# Editing a minibinder against a cyclophilin-like target

The target is a cyclophilin TM1367-like domain-containing protein, and the sequence used here may be just one domain of it.

Target sequence: MGDRVSNDHPSVRTVRTTLAETATGVRLEIPAADRDAIPVEEVVRLVLDGDELFARPERALTGEDVSIPGVYDSPRFARAPGDGEDRLSSWIDNHDVRVGGSVLLDVVEPDFLYGLRAPGETAVYEAREPPSDSLASIAEDLDESR

Starting binder, 94 residues: SKYEEIKEAFYEALKKLIGENYAEALLELVDYERVDLSRTKSREEAYEEALKNLSKIVKILENIKDEELRKKKVERLKYYIEEEAKKYGLKINQ

Predicted complex (target, then binder):
């Protein structure tokens, strides 16, 4: 159905990020030279261990720093985590990444699909089938006279 | 941001039409659609299209004068919201 793309495919850009600790957990810091790799203040899809999840990269109000403050099960949690589970924290524990250590960010499809790997790990990404329904289809059904 | 302000205006209209829980769920689905549209569209285009689709839904319901038909369309919309929510694991509190 969908094509598979490995992390070493020529179309995949890989960026080295650094794990940092915060007061409430962890975040990934993206080097300034690579800040164009991922959009900021927008929710993107991000794969952890084959699970398609969501993240919202941030930047300082006036700064150039970009970071990923967590990874969540829905766009809503990615925008406003609240009590949502931060899947990045558990992933870090399971993959033996230490504060100050590297986490690889794969740009699988720019502006749309990303992935995380510990150094030395490989990943294969599958193109996701498009959603079956859309809001436009719903509107068309509602617009029917009956 | 401008897009968040527009979404908030739609949320207020949707609360009156379909209730708070379904309005929240529909706005979450708009966020999912915006993310998926970014596969083939720019950020601005994805936001504009997702909000345009939301606007169509609201205008259709607001323009129905027949109360019984409007109630039927509202129930149909709630069904679609529930079905889409299942695909993403969204829970509609009620």
């Amino acid at each position: 159905m969908g094509d598979r793309v490995s992390n070493d495919h020529p179309s995949v850009r890989t960026v080295r990020t650094t794990l940092a600790e915060t007061a409430t957990g962890v975040r990934l810091e993206i080097p300034a030279a690579d800040r164009d790799a991922i959009p900021v203040e927008e929710v993107v899809r991000l794969v952890l261990d084959g699970d398609e999840l969501f993240a919202r990269p941030e930047r300082a109000l006036t700064g150039e720093d970009v970071s990923i403050p967590g990874v969540y099960d829905s766009p809503r949690f990615a925008r406003a985590p609240g009590d949502g589970e931060d899947r990045l924290s558990s992933w870090i524990d399971n993959h033996d990444v230490r504060v100050g250590g590297s986490v690889l960010l794969d740009v699988v499809e720019p502006d749309f699909l990303y992935g995380l790997r510990a150094p030395g790990e490989t990943a294969v990404y599958e193109a996701r089938e498009p959603p079956s329904d859309s809001l436009a289809s719903i509107a068309e059904d509602l617009d029917e006279s009956r | 941001s401008k897009y968040e302000e527009i979404k908030e205006a739609f949320y207020e209209a949707l609360k009156k039409l379909i209730g708070e829980n379904y309005a929240e769920a529909l706005l979450e689905l708009v966020d999912y659609e915006r993310v998926d549209l970014s596969r083939t569209k720019s950020r601005e285009e994805a936001y504009e299209e997702a909000l345009k689709n939301l606007s169509k839904i609201v205008k259709i319901l607001e323009n129905i004068k027949d109360e019984e038909l409007r109630k039927k369309k509202v129930e149909r919309l709630k069904y679609y919201i529930e079905e889409e929510a299942k695909k993403y694991g969204l829970k509609i509190n009620q």

The site on the target includes the stretch from E42 to R45, F54, a helix carrying P75 and R79, a patch around E109 and F112, and a helix running from L135 to D143. The binder meets it with four helices. Every structure and outcome described here comes from computational prediction, not measurement. Each variant is made from the best design so far and compared with it.

## 1. What does D31F do?

Binder D31, in helix 2, rests against target P75 and forms a salt bridge with R79.

Prediction: The variant badly underperforms the starting design in silico and has no reliable pose. Losing the charge, adding a bulky ring, or both may be responsible.

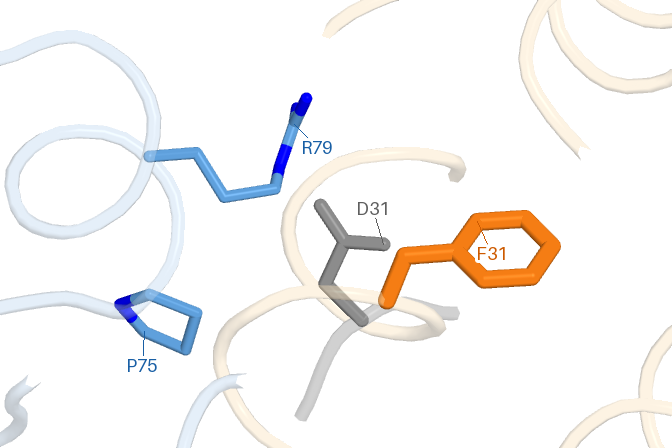
D31F laid onto the earlier pose near target P75 and R79, with the old side chain gray, the new one orange and target residues blue. Only one of the repeated predictions is pictured each time, with dashes for its possible hydrogen bonds; the text goes by what most predictions agree on, which may be fewer bonds.

## 2. How do E33M, S38E and R39L fare?

In binder helix 2, E33 hydrogen-bonds to the backbone of target L135, S38 grazes target D111, and R39 pairs with target E109 while touching F112.

Prediction: The set is computed to be strongly unfavorable, leaving the pose uncertain. It plausibly removes useful polar links while placing an acid beside target D111.

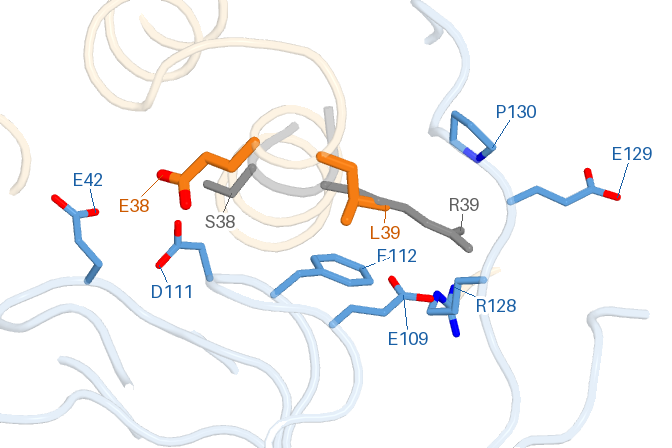
R39L and S38E near target E109, D111 and F112.

## 3. What follows from K87G?

Binder K87, in helix 4, only brushes target D133.

Prediction: K87G outperforms the starting design in silico and is carried forward. Glycine makes marginal contact with target R128, and binder E84 gains a hydrogen bond to the backbone of target D133. Removing the long side chain may let this target loop settle differently.

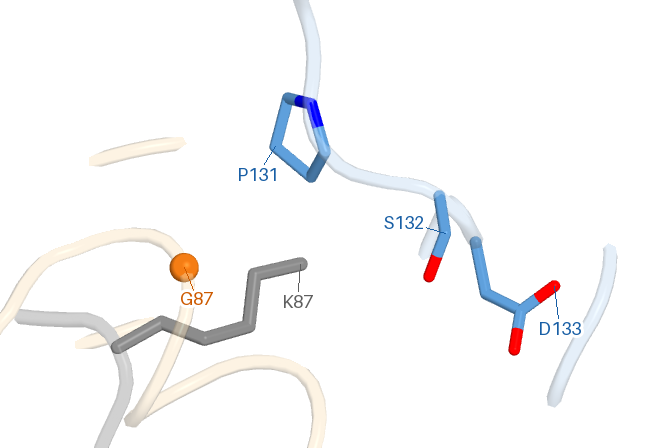
K87G beside target P131, S132 and D133.

## 4. What about A50V, K56R and E84L?

In binder helix 3, A50 has no steady partner and K56 touches target A139. Binder E84, in helix 4, bonds to the backbone of target D133 but also sits near its negative charge.

Prediction: This combination is computed to be strongly favorable and becomes the best design so far. V50 reaches target L135, R56 pairs with target E140, and L84 lies against target P131, D133 and I138. Relieved repulsion and added nonpolar contact are likely contributors, though no edit is tested alone.

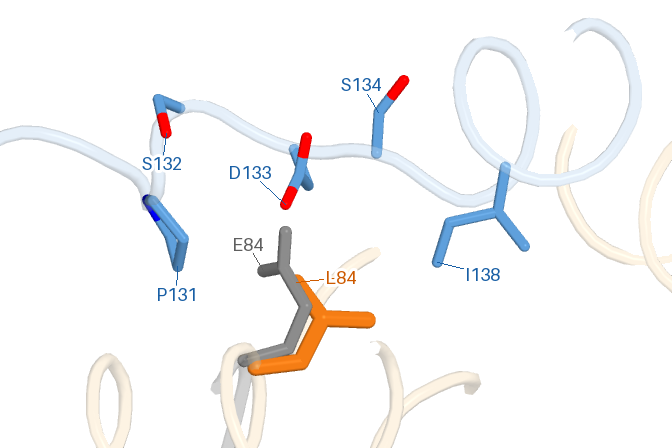
E84L among target P131, D133 and I138.

## 5. How do Y3W, R34N, R39I and N53I compare?

Binder Y3, in helix 1, makes no steady target contact. In helix 2, R34 and R39 form salt bridges with target E42 and E109, respectively. N53, in helix 3, touches target L135 and A136.

Prediction: In silico, the variant underperforms by a wide margin and cannot be placed reliably. Removing both arginines from an acidic surface is a reasonable suspect, but the other edits could also matter.

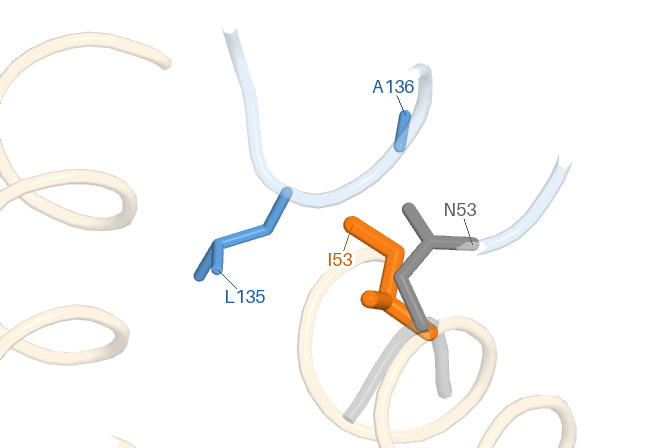
N53I next to target L135 and A136.

## 6. What does I60N change?

Binder I60, in helix 3, lies against target A139, L142 and D143.

Prediction: The edit is computed to be neutral and is not kept. Asparagine hydrogen-bonds to target D143 and the L142 backbone, while binder R76 and L77 lose contact with that leucine. The polar gains may offset the lost packing.

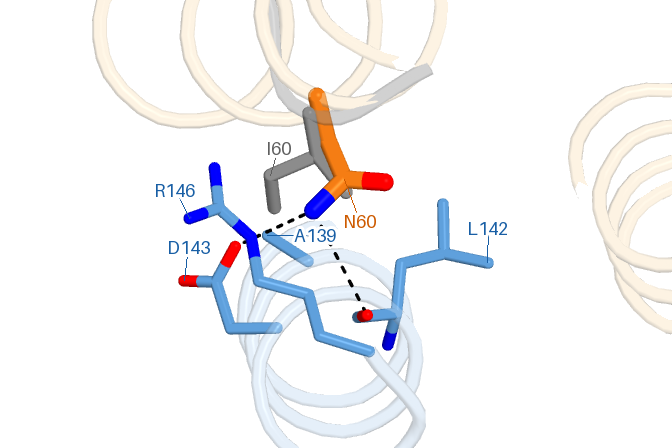
I60N with target A139, L142, D143 and R146.

## 7. What happens with Y47W?

Binder Y47, in helix 3, just reaches target E42.

Prediction: The variant ties with the best design so far in silico, so tyrosine stays. Tryptophan hydrogen-bonds to target E42 and leans on R79, but these added contacts bring no evident advantage.

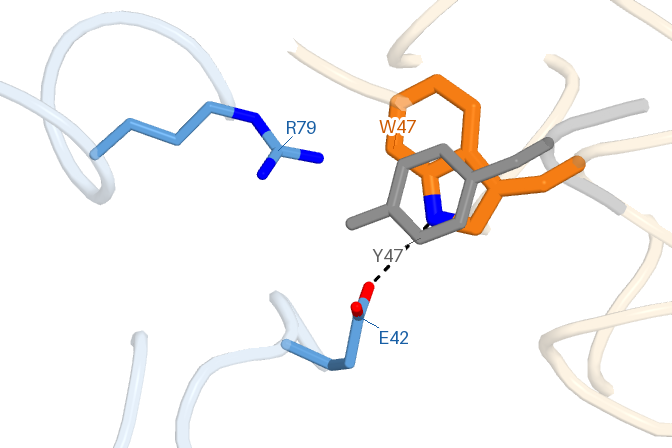
Y47W near target E42 and R79.

## 8. What comes of R34K, I57L and Y80F?

Binder R34 pairs with target E42 and bonds to the V43 backbone. I57, in helix 3, contacts target I138, A139 and L142. Y80, in helix 4, touches target D133 and I138 and hydrogen-bonds to D141.

Prediction: Together, these conservative edits are computed to be highly unfavorable. K34 keeps the salt bridge but loses the backbone bond, L57 loses target L142, and F80 loses its hydrogen bond. Similar chemistry may not supply the same geometry, though the blame cannot be divided.

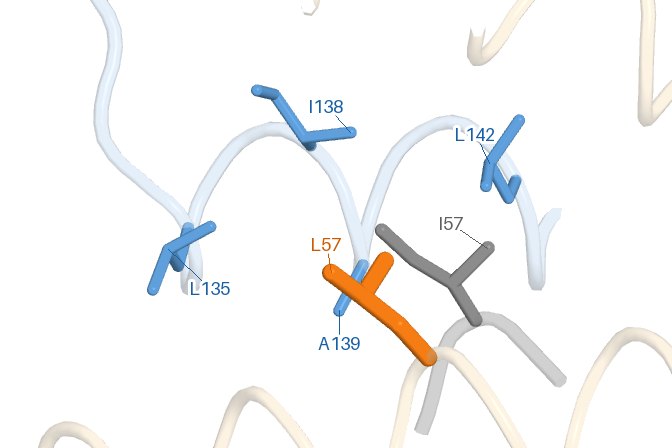
I57L facing target L135, I138, A139 and L142.

## 9. How does D31E fare?

In the best design so far, binder D31 rests on target P75. Glutamate carries the same charge on a longer side chain.

Prediction: D31E underperforms in silico and is set aside. It keeps contact with target P75 and adds a salt bridge to R79, so the contacts do not explain the result.

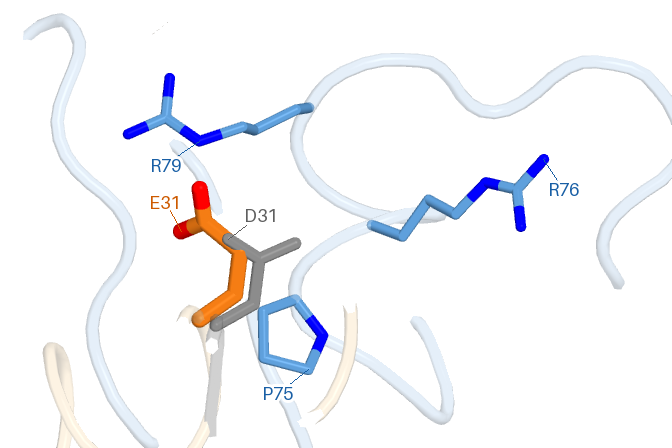
D31E beside target P75, R76 and R79.

## 10. What does Y80E do?

Binder Y80 lies against target D133, I138 and D141, hydrogen-bonding to the last.

Prediction: The computed outcome is essentially unchanged, and the edit is not adopted. Glutamate still touches target I138 and D141, despite sharing the latter's charge. The tyrosine's ring and hydrogen bond therefore appear dispensable here.

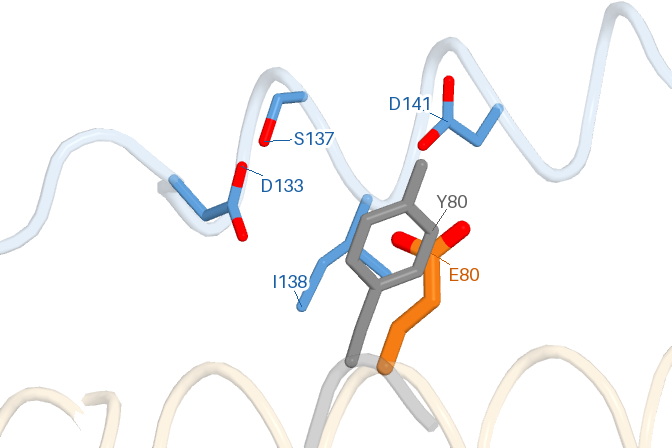
Y80E with target D133, S137, I138 and D141.

## 11. What follows from R43D?

Binder R43, in helix 3, forms a salt bridge with target E42.

Prediction: This charge reversal is computed to be very unfavorable. Aspartate finds no steady partner, and binder R34 and V35 lose their contacts with target V43. An acid facing this acidic region probably unsettles the neighboring interface too.

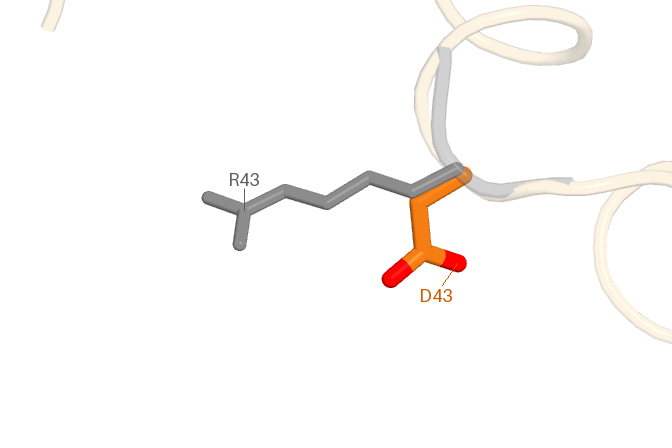
R43D, with the old binder laid onto the new pose.

## 12. What about R39I, I57Y and I60W?

Binder R39 engages target E109 and F112, while binder I57 and I60 both rest on target A139 and L142.

Prediction: The variant greatly underperforms in silico, with no trustworthy pose. The large rings may crowd the target helix, and isoleucine cannot replace the arginine's salt bridge.

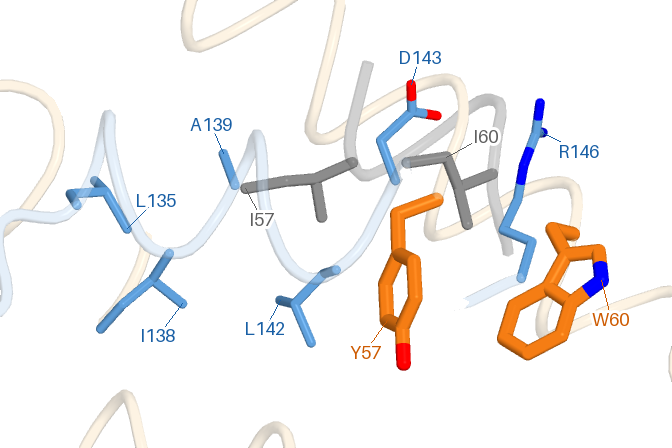
I57Y and I60W near target I138, A139, L142 and D143.

## 13. What happens with E28K?

Binder E28, in helix 2, forms a salt bridge with target R76.

Prediction: The edit is computed to be strongly unfavorable. Lysine touches target P75 instead, and binder R34 loses its bond to the target V43 backbone. This arginine-bearing patch likely prefers an acidic partner.

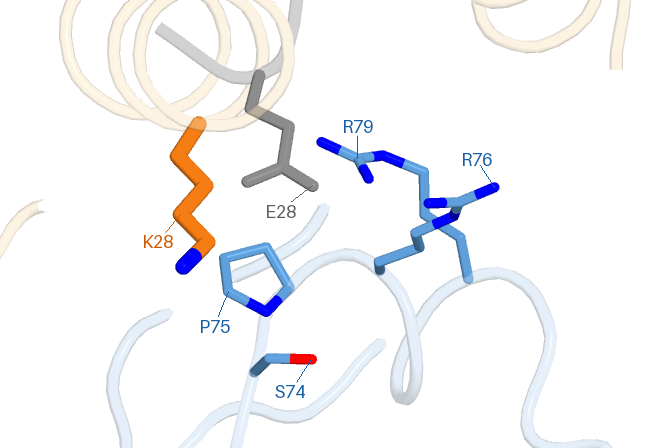
E28K near target S74, P75, R76 and R79.

## 14. How do Y32F, L77F and Y80L compare?

Binder Y32, in helix 2, sits against target F54 and P75. In helix 4, L77 touches target L142, and Y80 contacts target D133, I138 and D141.

Prediction: The trio underperforms heavily in silico. F32 keeps its partners and F77 adds target I138, but L80 lacks the hydrogen bond. Binder I57 and L84 lose target L142 and I138, respectively, suggesting disturbed packing that cannot be pinned on one edit.

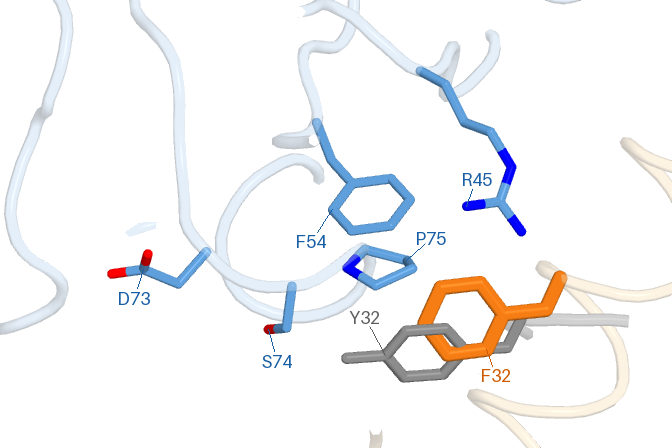
Y32F among target R45, F54 and P75.

## 15. What does Y32T change?

The ring of binder Y32 contacts target F54 and P75. Threonine is much shorter.

Prediction: Y32T is computed to be unfavorable. Threonine only skims target R45, F54 and P75, and binder E28 trades its salt bridge with target R76 for hydrogen bonds. The smaller side chain probably leaves this spot underfilled.

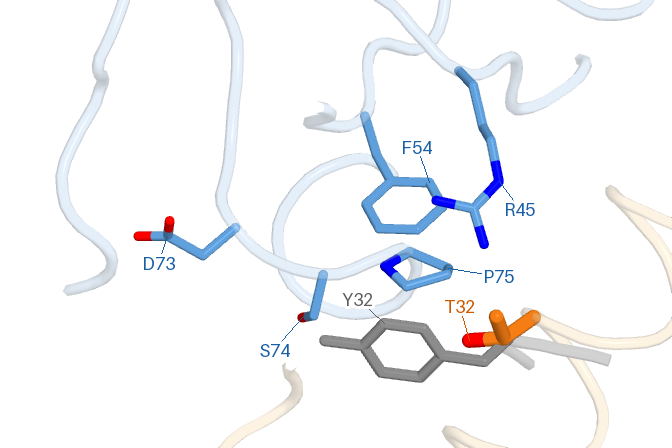
Y32T among target R45, F54 and P75.

## 16. How does S38V fare?

Binder S38, in helix 2, makes only glancing contact with target D111 and F112.

Prediction: S38V outperforms the best design so far in silico and replaces it. Valine settles against both residues, and binder D36 also reaches target F112. A small nonpolar side chain seems to suit that aromatic surface.

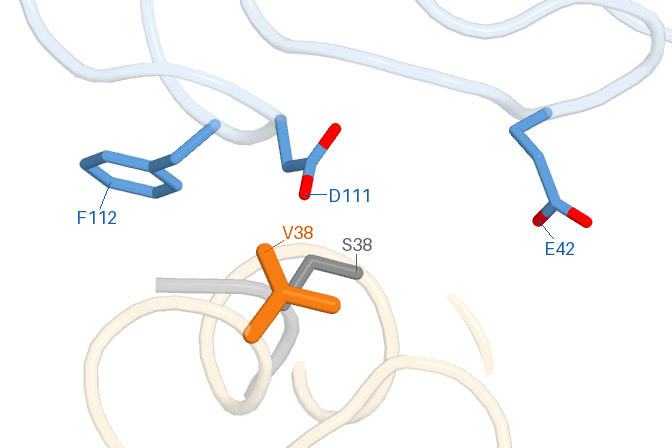
S38V beside target E42, D111 and F112.

## 17. What comes of A13K, L26F, D31E and V35L?

Binder A13, in helix 1, has no steady target partner. In helix 2, L26 grazes target L135, D31 now engages both target P75 and R79, and V35 touches target V43.

Prediction: The set is computed to be favorable, and all four edits are carried forward. F26 rests on target L135, while L35 spans target V43, V44 and F54 and hydrogen-bonds through its backbone to R45. E31 keeps the same partners, and K13 still has none. Fuller nonpolar packing is a plausible reason, especially as D31E alone underperforms in variant 9.

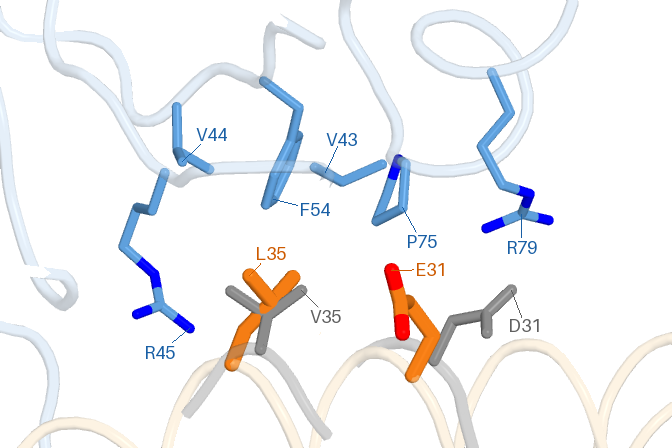
V35L and D31E with target V43, V44, R45, F54, P75 and R79.

## 18. What does K73V do?

Binder K73, in helix 4, touches target L142 and hydrogen-bonds to the target backbone at L142 and E144.

Prediction: The variant comes out level in silico and is not kept. Valine contacts target L142 and R146, and binder I60, I64 and L69 also meet that arginine. This packing may compensate for the lost bonds.

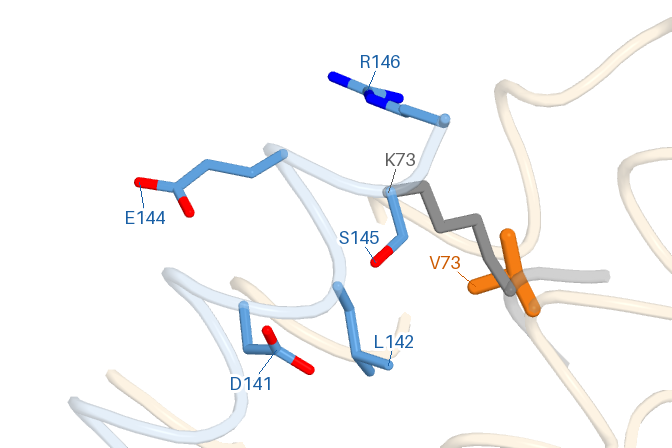
K73V near target L142, E144 and R146.

## 19. What happens with Y32R?

Binder Y32 still lies against target F54 and P75.

Prediction: Y32R underperforms in silico. Arginine keeps both contacts, but binder E28 and R34 lose their salt bridges to target R79 and E42, respectively. The added positive charge may disturb the surrounding charge pairs.

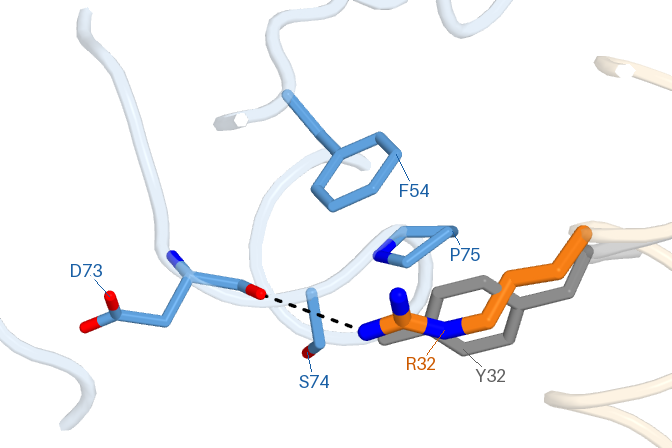
Y32R beside target F54, D73, S74 and P75.

## The resulting design

Variant 17 is the best overall and far outperforms the starting design in silico. It carries A13K, L26F, D31E, V35L, S38V, A50V, K56R, E84L and K87G, and its interface is predicted with confidence.

Final sequence: SKYEEIKEAFYEKLKKLIGENYAEAFLELVEYERLDLVRTKSREEAYEEVLKNLSRIVKILENIKDEELRKKKVERLKYYIEELAKGYGLKINQ

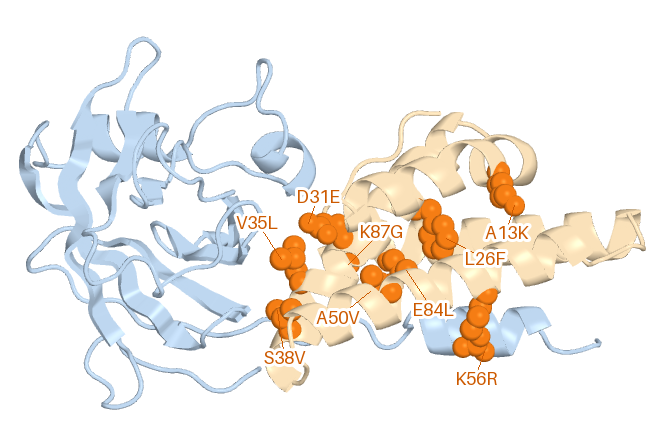
The final complex, with the target pale blue, the binder pale orange and side chains that differ from the start as orange spheres.

## What this target wants from a binder

The predictions favor nonpolar coverage of the target helix from L135 to L142, supplied by binder F26, V50, I57 and L77. They also favor a small hydrophobic side chain at binder position 38, against target F112, and glycine over lysine at 87. Binder L35 covers target V43, V44 and F54, and binder L84 replaces an acid beside target D133. Support for F26, L35, V50 and L84 comes only from combined edits.

Around this packing, the predictions favor matched charges: an acid at binder 28 facing target R76 and R79, and arginine at binder 43 facing target E42. An acid at binder 31 and tyrosine at 32 suit the region around target P75. Binder R34 and R39 also look worth keeping, although neither is edited alone. Binder positions 60, 73 and 80 each tolerate a marked change in chemistry.

The changes predicted to weaken binding are charge reversals at binder 28 or 43, phenylalanine at 31, and a short or positively charged replacement at 32. Less certainly, the predictions also argue against large rings at 57 and 60, where isoleucines already fit the target helix.